# Shaping an antibody interface against phosphoglycerate mutase

A phenylalanine on a helix, with isoleucine and proline nearby, marks this site on the 2,3-diphosphoglycerate-dependent phosphoglycerate mutase of Bacilli. The binder is an antibody Fv.

Target: MADLITLTLLRHGITKANQDKRYLGWTDVPLVPEEVERLSAAQGFGEQFDLCITSDLLRSCQTAGLLCPKLERIEIKEFREMHFGAWEMKTYEDLKRNVGYRSWIDAPESTVPPGGESFQEMQQRINAGFQQLRQEVCRRQSKNILLVAHGGVIRYLLMKLSEEEKSFFNWKVSHDAGVRLTWKIDDWKEARKCISLQEVLLTAKGNG

Starting design: VH: EVTLKESGPALVKPTQTLTLTCTFSGFSLKEPFIFVGWIRQPPGKALEWLANILLFDDEFYNPSLKNRLTISKDTSKNQVVLTMTNMDPVDTATYYCARMKLSKFHVWGQGTMVTVSS VL: DIQMTQSPSSLSASVGDRVTITCLASEDIGNNLAWYQQKPGKAPKLLIYAADILQSGVPSRFSGSGSGTDYTLTISSLQPEDFATYYCQQILDLELTFGGGTKVEIK

Modelled complex:
Amino acid sequence: MADLITLTLLRHGITKANQDKRYLGWTDVPLVPEEVERLSAAQGFGEQFDLCITSDLLRSCQTAGLLCPKLERIEIKEFREMHFGAWEMKTYEDLKRNVGYRSWIDAPESTVPPGGESFQEMQQRINAGFQQLRQEVCRRQSKNILLVAHGGVIRYLLMKLSEEEKSFFNWKVSHDAGVRLTWKIDDWKEARKCISLQEVLLTAKGNG
Amino acid sequence: EVTLKESGPALVKPTQTLTLTCTFSGFSLKEPFIFVGWIRQPPGKALEWLANILLFDDEFYNPSLKNRLTISKDTSKNQVVLTMTNMDPVDTATYYCARMKLSKFHVWGQGTMVTVSS
Amino acid sequence: DIQMTQSPSSLSASVGDRVTITCLASEDIGNNLAWYQQKPGKAPKLLIYAADILQSGVPSRFSGSGSGTDYTLTISSLQPEDFATYYCQQILDLELTFGGGTKVEIK
Repeated sequence: MADLITLTLLRHGITKANQDKRYLGWTDVPLVPEEVERLSAAQGFGEQFDLCITSDLLRSCQTAGLLCPKLERIEIKEFREMHFGAWEMKTYEDLKRNVGYRSWIDAPESTVPPGGESFQEMQQRINAGFQQLRQEVCRRQSKNILLVAHGGVIRYLLMKLSEEEKSFFNWKVSHDAGVRLTWKIDDWKEARKCISLQEVLLTAKGNG
Repeated sequence: EVTLKESGPALVKPTQTLTLTCTFSGFSLKEPFIFVGWIRQPPGKALEWLANILLFDDEFYNPSLKNRLTISKDTSKNQVVLTMTNMDPVDTATYYCARMKLSKFHVWGQGTMVTVSS
Repeated sequence: DIQMTQSPSSLSASVGDRVTITCLASEDIGNNLAWYQQKPGKAPKLLIYAADILQSGVPSRFSGSGSGTDYTLTISSLQPEDFATYYCQQILDLELTFGGGTKVEIK
């Protein structure tokens, strides 16, 4: 059992845009002050990791910095959330009469937000980001990796890396808990699916 | 092809909390999207919408009932759950779950009758 | 929220009659309106969405029309299987609302 590798997927902390139910993709906004305080109180959480990876968006970097203050953070821009284009920072109420938006909601895998990216473009970009993550893991001989990213990124990675057959939209991604994926090292090296999924709470109770 | 089935208690006492489960069948990793709503119908009366859970788990509630309702999605079990607190005999109804698109409710469950009486 | 006022609440008709049911929205809902048929003991069945688009498998005797706040469901020649209750529904707002229903009975 000594030769396991873990990847913990964690969604960034809460922003004002999240509280207001705005589409938040490439628009770069900070965590709300209350969330900064909550994450600062969970600093023991980061001690279980030997590699910390983020997107290049502020909310991702802030979350990682608060949870893993002693680790170097590796930014991989390919782990950005979906680009919502003209719909960035809009709510359902703002967009509800827009025919293109209503069509996108009904068939998001078949359509593209104006000036944004398609579902397929996002997936290809995240695949490239994951290959960069694998290169960093190999170079550093890391065993316990934290990725702080975004809802769409985490949903896609769970769909790609897990044996469970769920659609992209059916994966639950919360701000309150991460998901730890575990591999045997040989399975990881062969790019096989993980052997288990485990919910991970931000409050590491042993460390308070 | 997606199908839906409601499950929960047929009888609930006043003041108790009702928990209903909508279980999905027939979807795959290639299905892009599940929006789910709960609707009820008291005997002989009109349809009344209760709650939705939509894209990225956004939740919407009937304003007249919103303090009594909670909707959640358990994707590990292919389920959507509705909880309604402080049940009263006036809440006696058939409860439906339905998968929706913004233009229509697309697929309905067969419904489950819930009676509230002492 | 958007109120949906449906009329009449009931009607009696004979096989072959033309039946018209109206639905008034409290504000402009564009084409974000659906019509359902419900038979006793059954879940509602979608007939028409986007105000005037017939759902697959629904007979061509059913049609929808209207815009803004005023909408109509028409059955051009009533058949025995059409005796049911009909509901309109708006989906512009995600706080959904239904009309009160129209029961269509045999005369």

That phenylalanine is Phe169. Target residues carry no prefix, binder residues carry H: (heavy) or L: (light), and numbering is sequential along each chain. All structures are modelled, and binding effects are computed from them rather than measured. Each design modifies the incumbent, the best so far, and is compared with it.

## 1. H:F56Q and H:D58R

H:Phe56 rests on Phe169; H:Asp58 has no stable contact. Do these substitutions strengthen binding?

Prediction: No, binding gets far weaker, and no reliable pose emerges. Lost aromatic packing is a plausible cause, though the charge reversal may contribute.

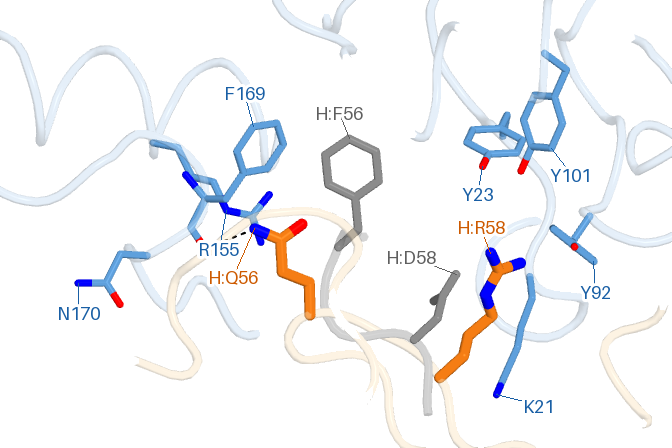
H:F56Q and H:D58R near Arg155 and Phe169, with old side chains gray, new ones orange and target residues blue. In every panel, a dashed line is a polar contact in that particular model; the text goes by what most predictions agree on, which may be fewer bonds.

## 2. H:P32F and L:L92K

H:Pro32 touches Glu109 and Phe169, while L:Leu92 lies against Lys96 and Arg97. Is affinity expected to increase?

Prediction: No, a large decrease is expected. The pose becomes uncertain. Phenylalanine may crowd the heavy-chain loop, and lysine may repel its positive neighbours.

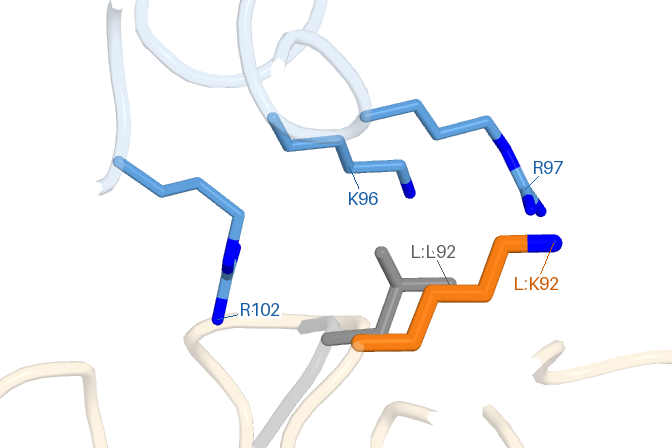
L:L92K overlaid on the earlier pose, with Lys96, Arg97 and Arg102.

## 3. H:L102Y and L:L94I

H:Leu102 nestles against Tyr92, Arg102 and Ile105; L:Leu94 also touches Tyr92. Does this pair improve recognition?

Prediction: No, recognition worsens sharply. Without a dependable pose, one can only suspect tyrosine's bulk or isoleucine's different branching.

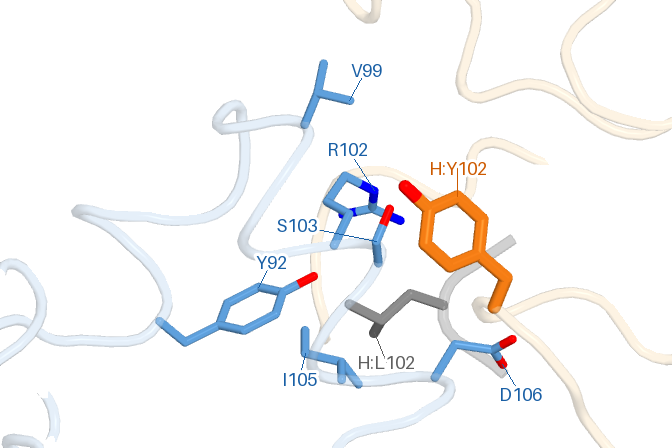
H:L102Y with Tyr92, Arg102, Ile105 and Asp106.

## 4. H:F33L and H:K101N

H:Phe33 contacts Pro108 and Phe169, and H:Lys101 contacts Asp106. Is this design a worse binder than the incumbent?

Prediction: No, it binds better and becomes the incumbent. H:Leu33 keeps both partners and adds Asp106, which H:Asn101 still touches. Elsewhere, H:Leu55 reaches Ile105 and H:Lys73 hydrogen-bonds to Asn170. Smaller side chains may let the surfaces settle together, but neither substitution can be credited alone.

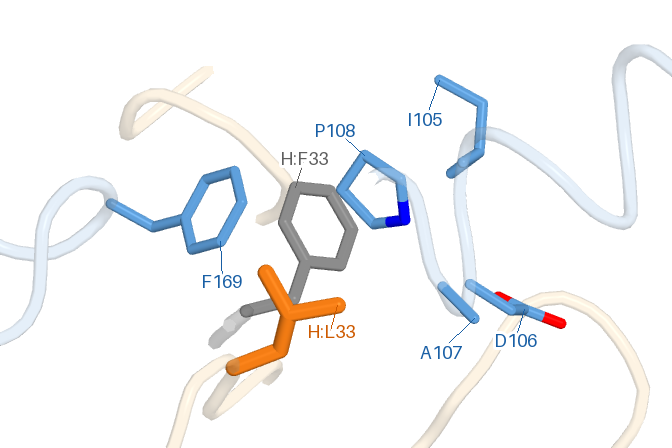
H:F33L with Asp106, Pro108 and Phe169.

## 5. L:G30Y and L:N32Q

L:Gly30 has no regular partner; L:Asn32 hydrogen-bonds to Arg102. What happens to binding when both grow?

Prediction: Binding probably deteriorates greatly. The model finds no trustworthy pose, so contacts cannot explain the loss.

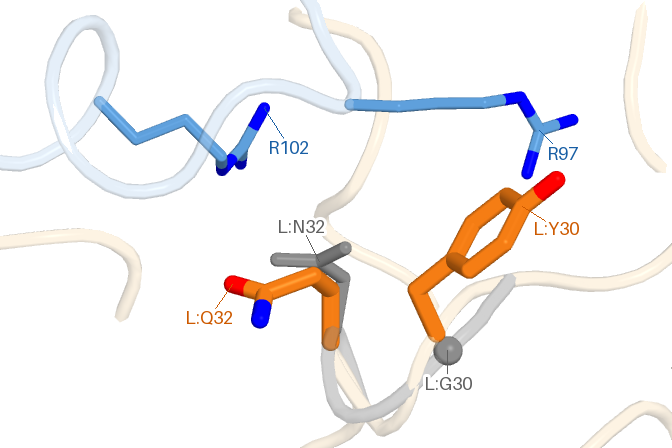
L:G30Y and L:N32Q overlaid on the earlier pose, with Arg97 and Arg102.

## 6. H:F60Y and L:G30Y

Neither H:Phe60 nor L:Gly30 consistently touches the target. Is there any binding benefit from two tyrosines?

Prediction: No benefit, no harm, and the incumbent stays. H:Tyr60 grazes Lys21 and Tyr92. L:Tyr30 hydrogen-bonds to Arg97, but L:Glu27 and L:Asp28 lose their bonds to that arginine, and H:Lys73 releases Asn170. Gains and losses may cancel.

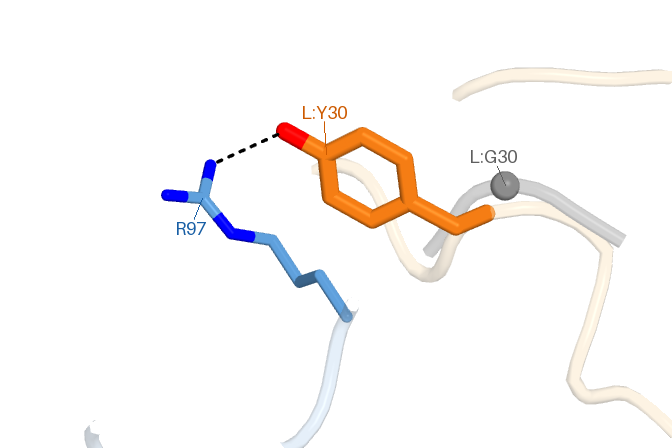
L:G30Y with Arg97.

## 7. H:P32G and H:F35Y

H:Pro32 touches Phe169 and bonds through its backbone to Ser167; H:Phe35 leans on Ile105. Do these substitutions strengthen binding?

Prediction: Yes, binding strengthens, and both are carried forward. H:Tyr35 keeps the packing and adds a hydrogen bond to the Ile105 backbone. The backbones of H:Gly32 and H:Lys30 bond to Asn170. H:Lys30 also takes over a Ser167 backbone bond from H:Leu29, while losing its salt bridge to Glu165. The new hydroxyl, glycine's flexibility or both could explain the gain.

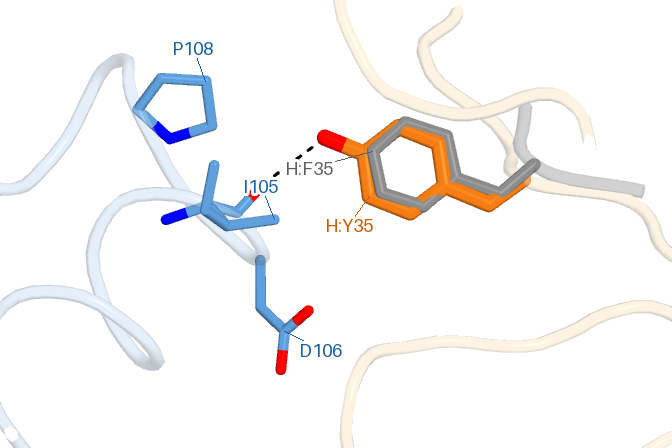
H:F35Y with Ile105, Asp106 and Pro108.

## 8. H:L55W and L:L92P

H:Leu55 sits against Trp104, Pro108 and Phe169, and the L:Leu92 backbone bonds to Tyr92. Should affinity increase?

Prediction: No, a large decrease is expected, with no convincing pose. Tryptophan may overfill the hydrophobic patch, or proline may distort the light-chain backbone.

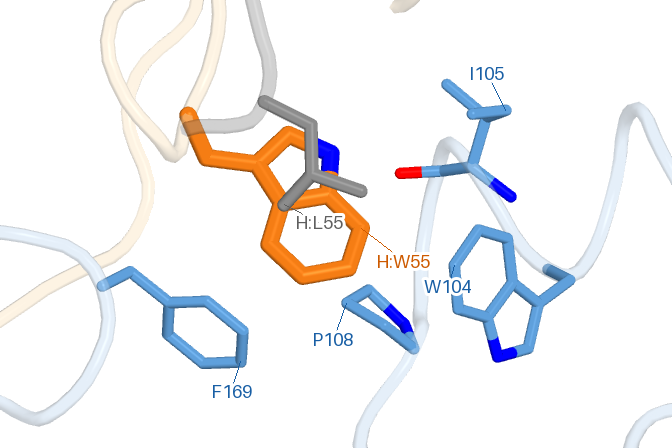
H:L55W overlaid on the earlier pose, with Trp104, Pro108 and Phe169.

## 9. H:D58M and L:N32Q

H:Asp58 lacks a steady partner, while L:Asn32 bonds to Arg102. Does this pair confer improved recognition?

Prediction: No, recognition is essentially unaffected, so neither is kept. H:Met58 remains unengaged, L:Gln32 trades the hydrogen bond for packing, and L:Asp28 gains a salt bridge to Arg97. Each substitution from design 5 is thus tolerated in another setting, suggesting that their combination or context causes that loss.

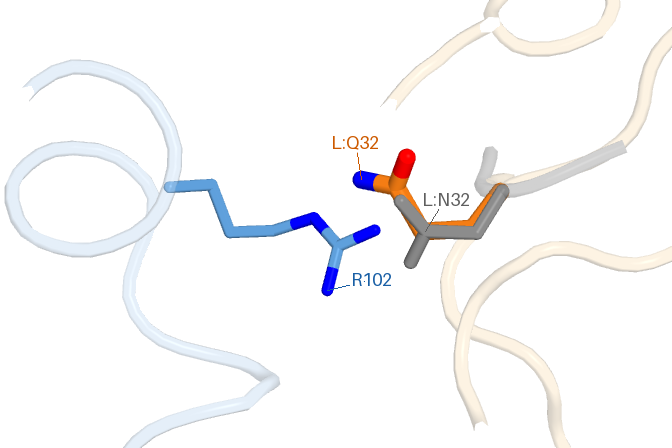
L:N32Q with Arg102.

## 10. H:Y35T and L:D28K

H:Tyr35 holds Ile105 by packing and a hydrogen bond; the L:Asp28 backbone bonds to Arg97. Does this design bind worse than the incumbent?

Prediction: Yes, far worse. H:Thr35 loses steady contact, while L:Lys28 keeps the backbone bond. Threonine is probably too short to reach Ile105, though a positive charge near Arg97 may also hurt.

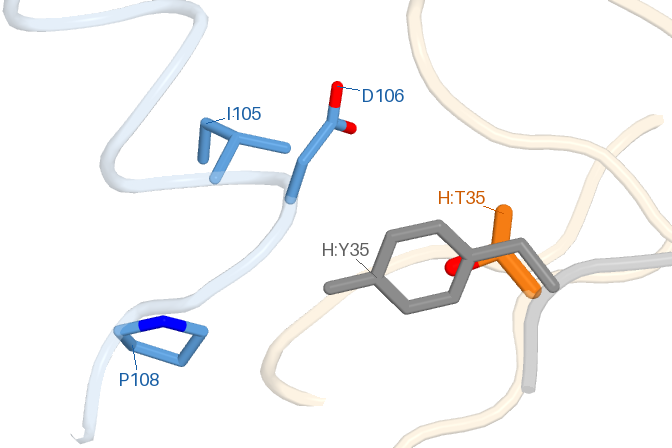
H:Y35T with Ile105, Asp106 and Pro108.

## 11. H:K30Y and L:I91Q

H:Lys30 lies along Glu165 and Lys166, its backbone bonded to Ser167 and Asn170. The L:Ile91 backbone bonds to Arg102. What happens to binding?

Prediction: It probably deteriorates severely. H:Tyr30 gives up those contacts and touches Glu109 instead, whereas L:Gln91 retains its bond. Displacement of the heavy-chain loop is a likely, unproven cause.

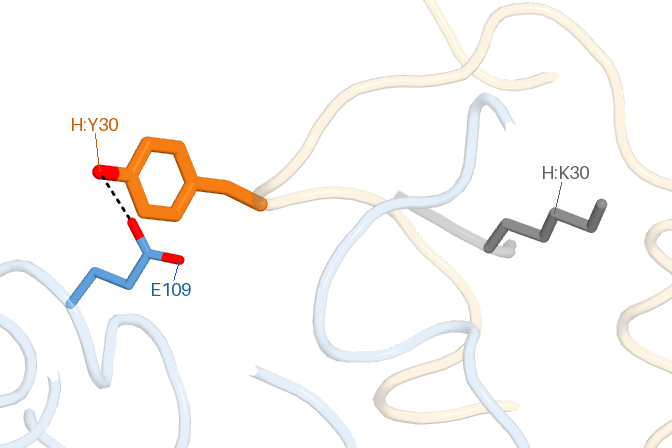
H:K30Y with Glu109, the old binder overlaid on the new pose.

## 12. H:L29V and H:L33R

The H:Leu29 backbone bonds to Asn170, and H:Leu33 touches Pro108 and Phe169. Any binding benefit from replacing them?

Prediction: Neither benefit nor harm, so the incumbent stands. H:Arg33 preserves the packing, adding a salt bridge to Glu109 and a bond to the Asp106 backbone. H:Val29 gains a backbone bond to Ser167, but H:Lys30 loses its backbone bonds. That loss, or the cost of stripping water from arginine, may offset the gains.

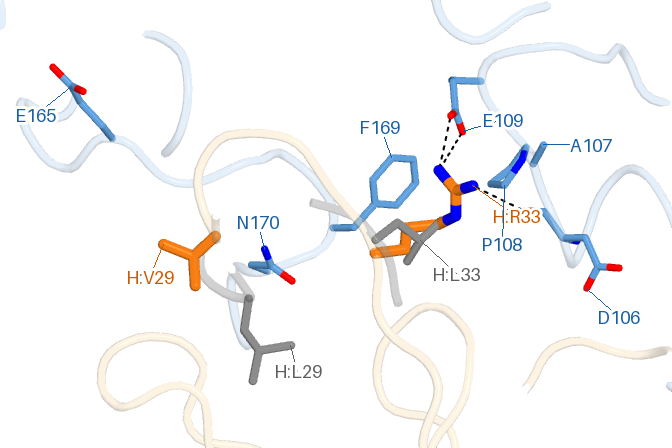
H:L33R and H:L29V with Asp106, Glu109, Phe169 and Asn170.

## 13. H:E31M and L:L92D

H:Glu31 sits beside the like-charged Glu165; L:Leu92 contacts Lys96 and Arg97. Do these substitutions strengthen binding?

Prediction: No, binding stays about the same, and neither is adopted. H:Met31 touches Glu165 and Lys166, and L:Asp92 forms salt bridges with Lys96 and Arg97. However, H:Leu55 leaves Pro108, and H:Lys73 and H:Thr75 leave Asn170, perhaps cancelling the better charge match.

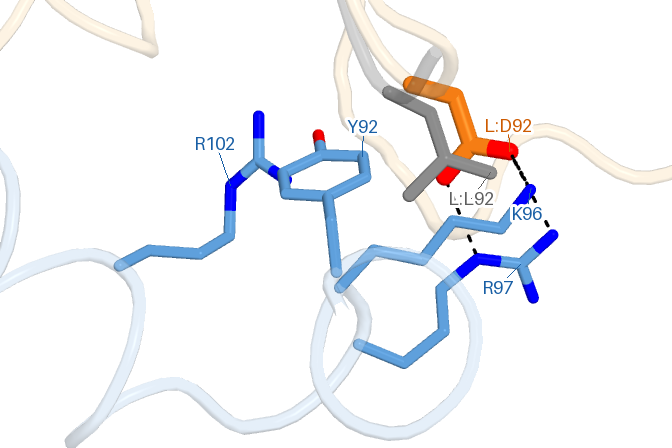
L:L92D with Tyr92, Lys96 and Arg97.

## 14. H:L102W and L:D93Y

H:Leu102 fits against Arg102, Ile105 and Asp106. L:Asp93 forms a salt bridge with Lys96, close to Glu93. Is higher affinity expected?

Prediction: No, a steep decrease is expected. H:Trp102 keeps only Asp106, and L:Tyr93 replaces the salt bridge with a hydrogen bond and packing. Together with design 3, this suggests that large rings fit poorly at H:102, although neither design isolates the effect.

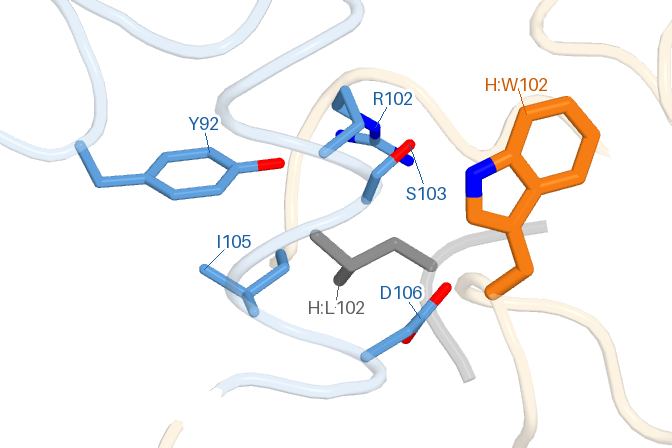
H:L102W with Arg102, Ile105 and Asp106.

## What the target wants

The best overall is design 7, carrying H:P32G, H:F33L, H:F35Y and H:K101N. It is predicted to bind far better than the start, with a confidently modelled interface.

Final design: VH: EVTLKESGPALVKPTQTLTLTCTFSGFSLKEGLIYVGWIRQPPGKALEWLANILLFDDEFYNPSLKNRLTISKDTSKNQVVLTMTNMDPVDTATYYCARMNLSKFHVWGQGTMVTVSS VL: DIQMTQSPSSLSASVGDRVTITCLASEDIGNNLAWYQQKPGKAPKLLIYAADILQSGVPSRFSGSGSGTDYTLTISSLQPEDFATYYCQQILDLELTFGGGTKVEIK

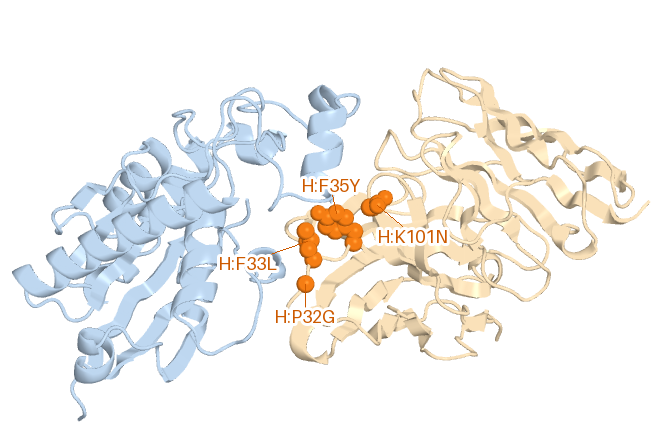
The final complex, with the target pale blue, the binder pale orange and side chains that differ from the start as orange spheres.

Because substitutions come in pairs, single-position preferences are inferences. The predictions favor hydrophobic cover for Phe169 from H:Leu33, H:Leu55 and H:Phe56. Around Ile105 and Asp106, they favor tyrosine's reach and hydroxyl at H:35, with the modestly sized H:Asn101 and H:Leu102. A flexible H:Gly32 suits a loop whose backbone engages Ser167 and Asn170. The unchanged light chain offers acidic L:Glu27 and L:Asp93 to Arg97 and Lys96, and polar L:Asn32 to Arg102.

The predictions disfavor designs with bulky rings at H:30, H:32, H:55 or H:102, lost rings at H:35 or H:56, proline at L:92, or added positive charge facing Lys96 and Arg97. Extra salt bridges bring no predicted gain here when existing contacts are given up alongside them.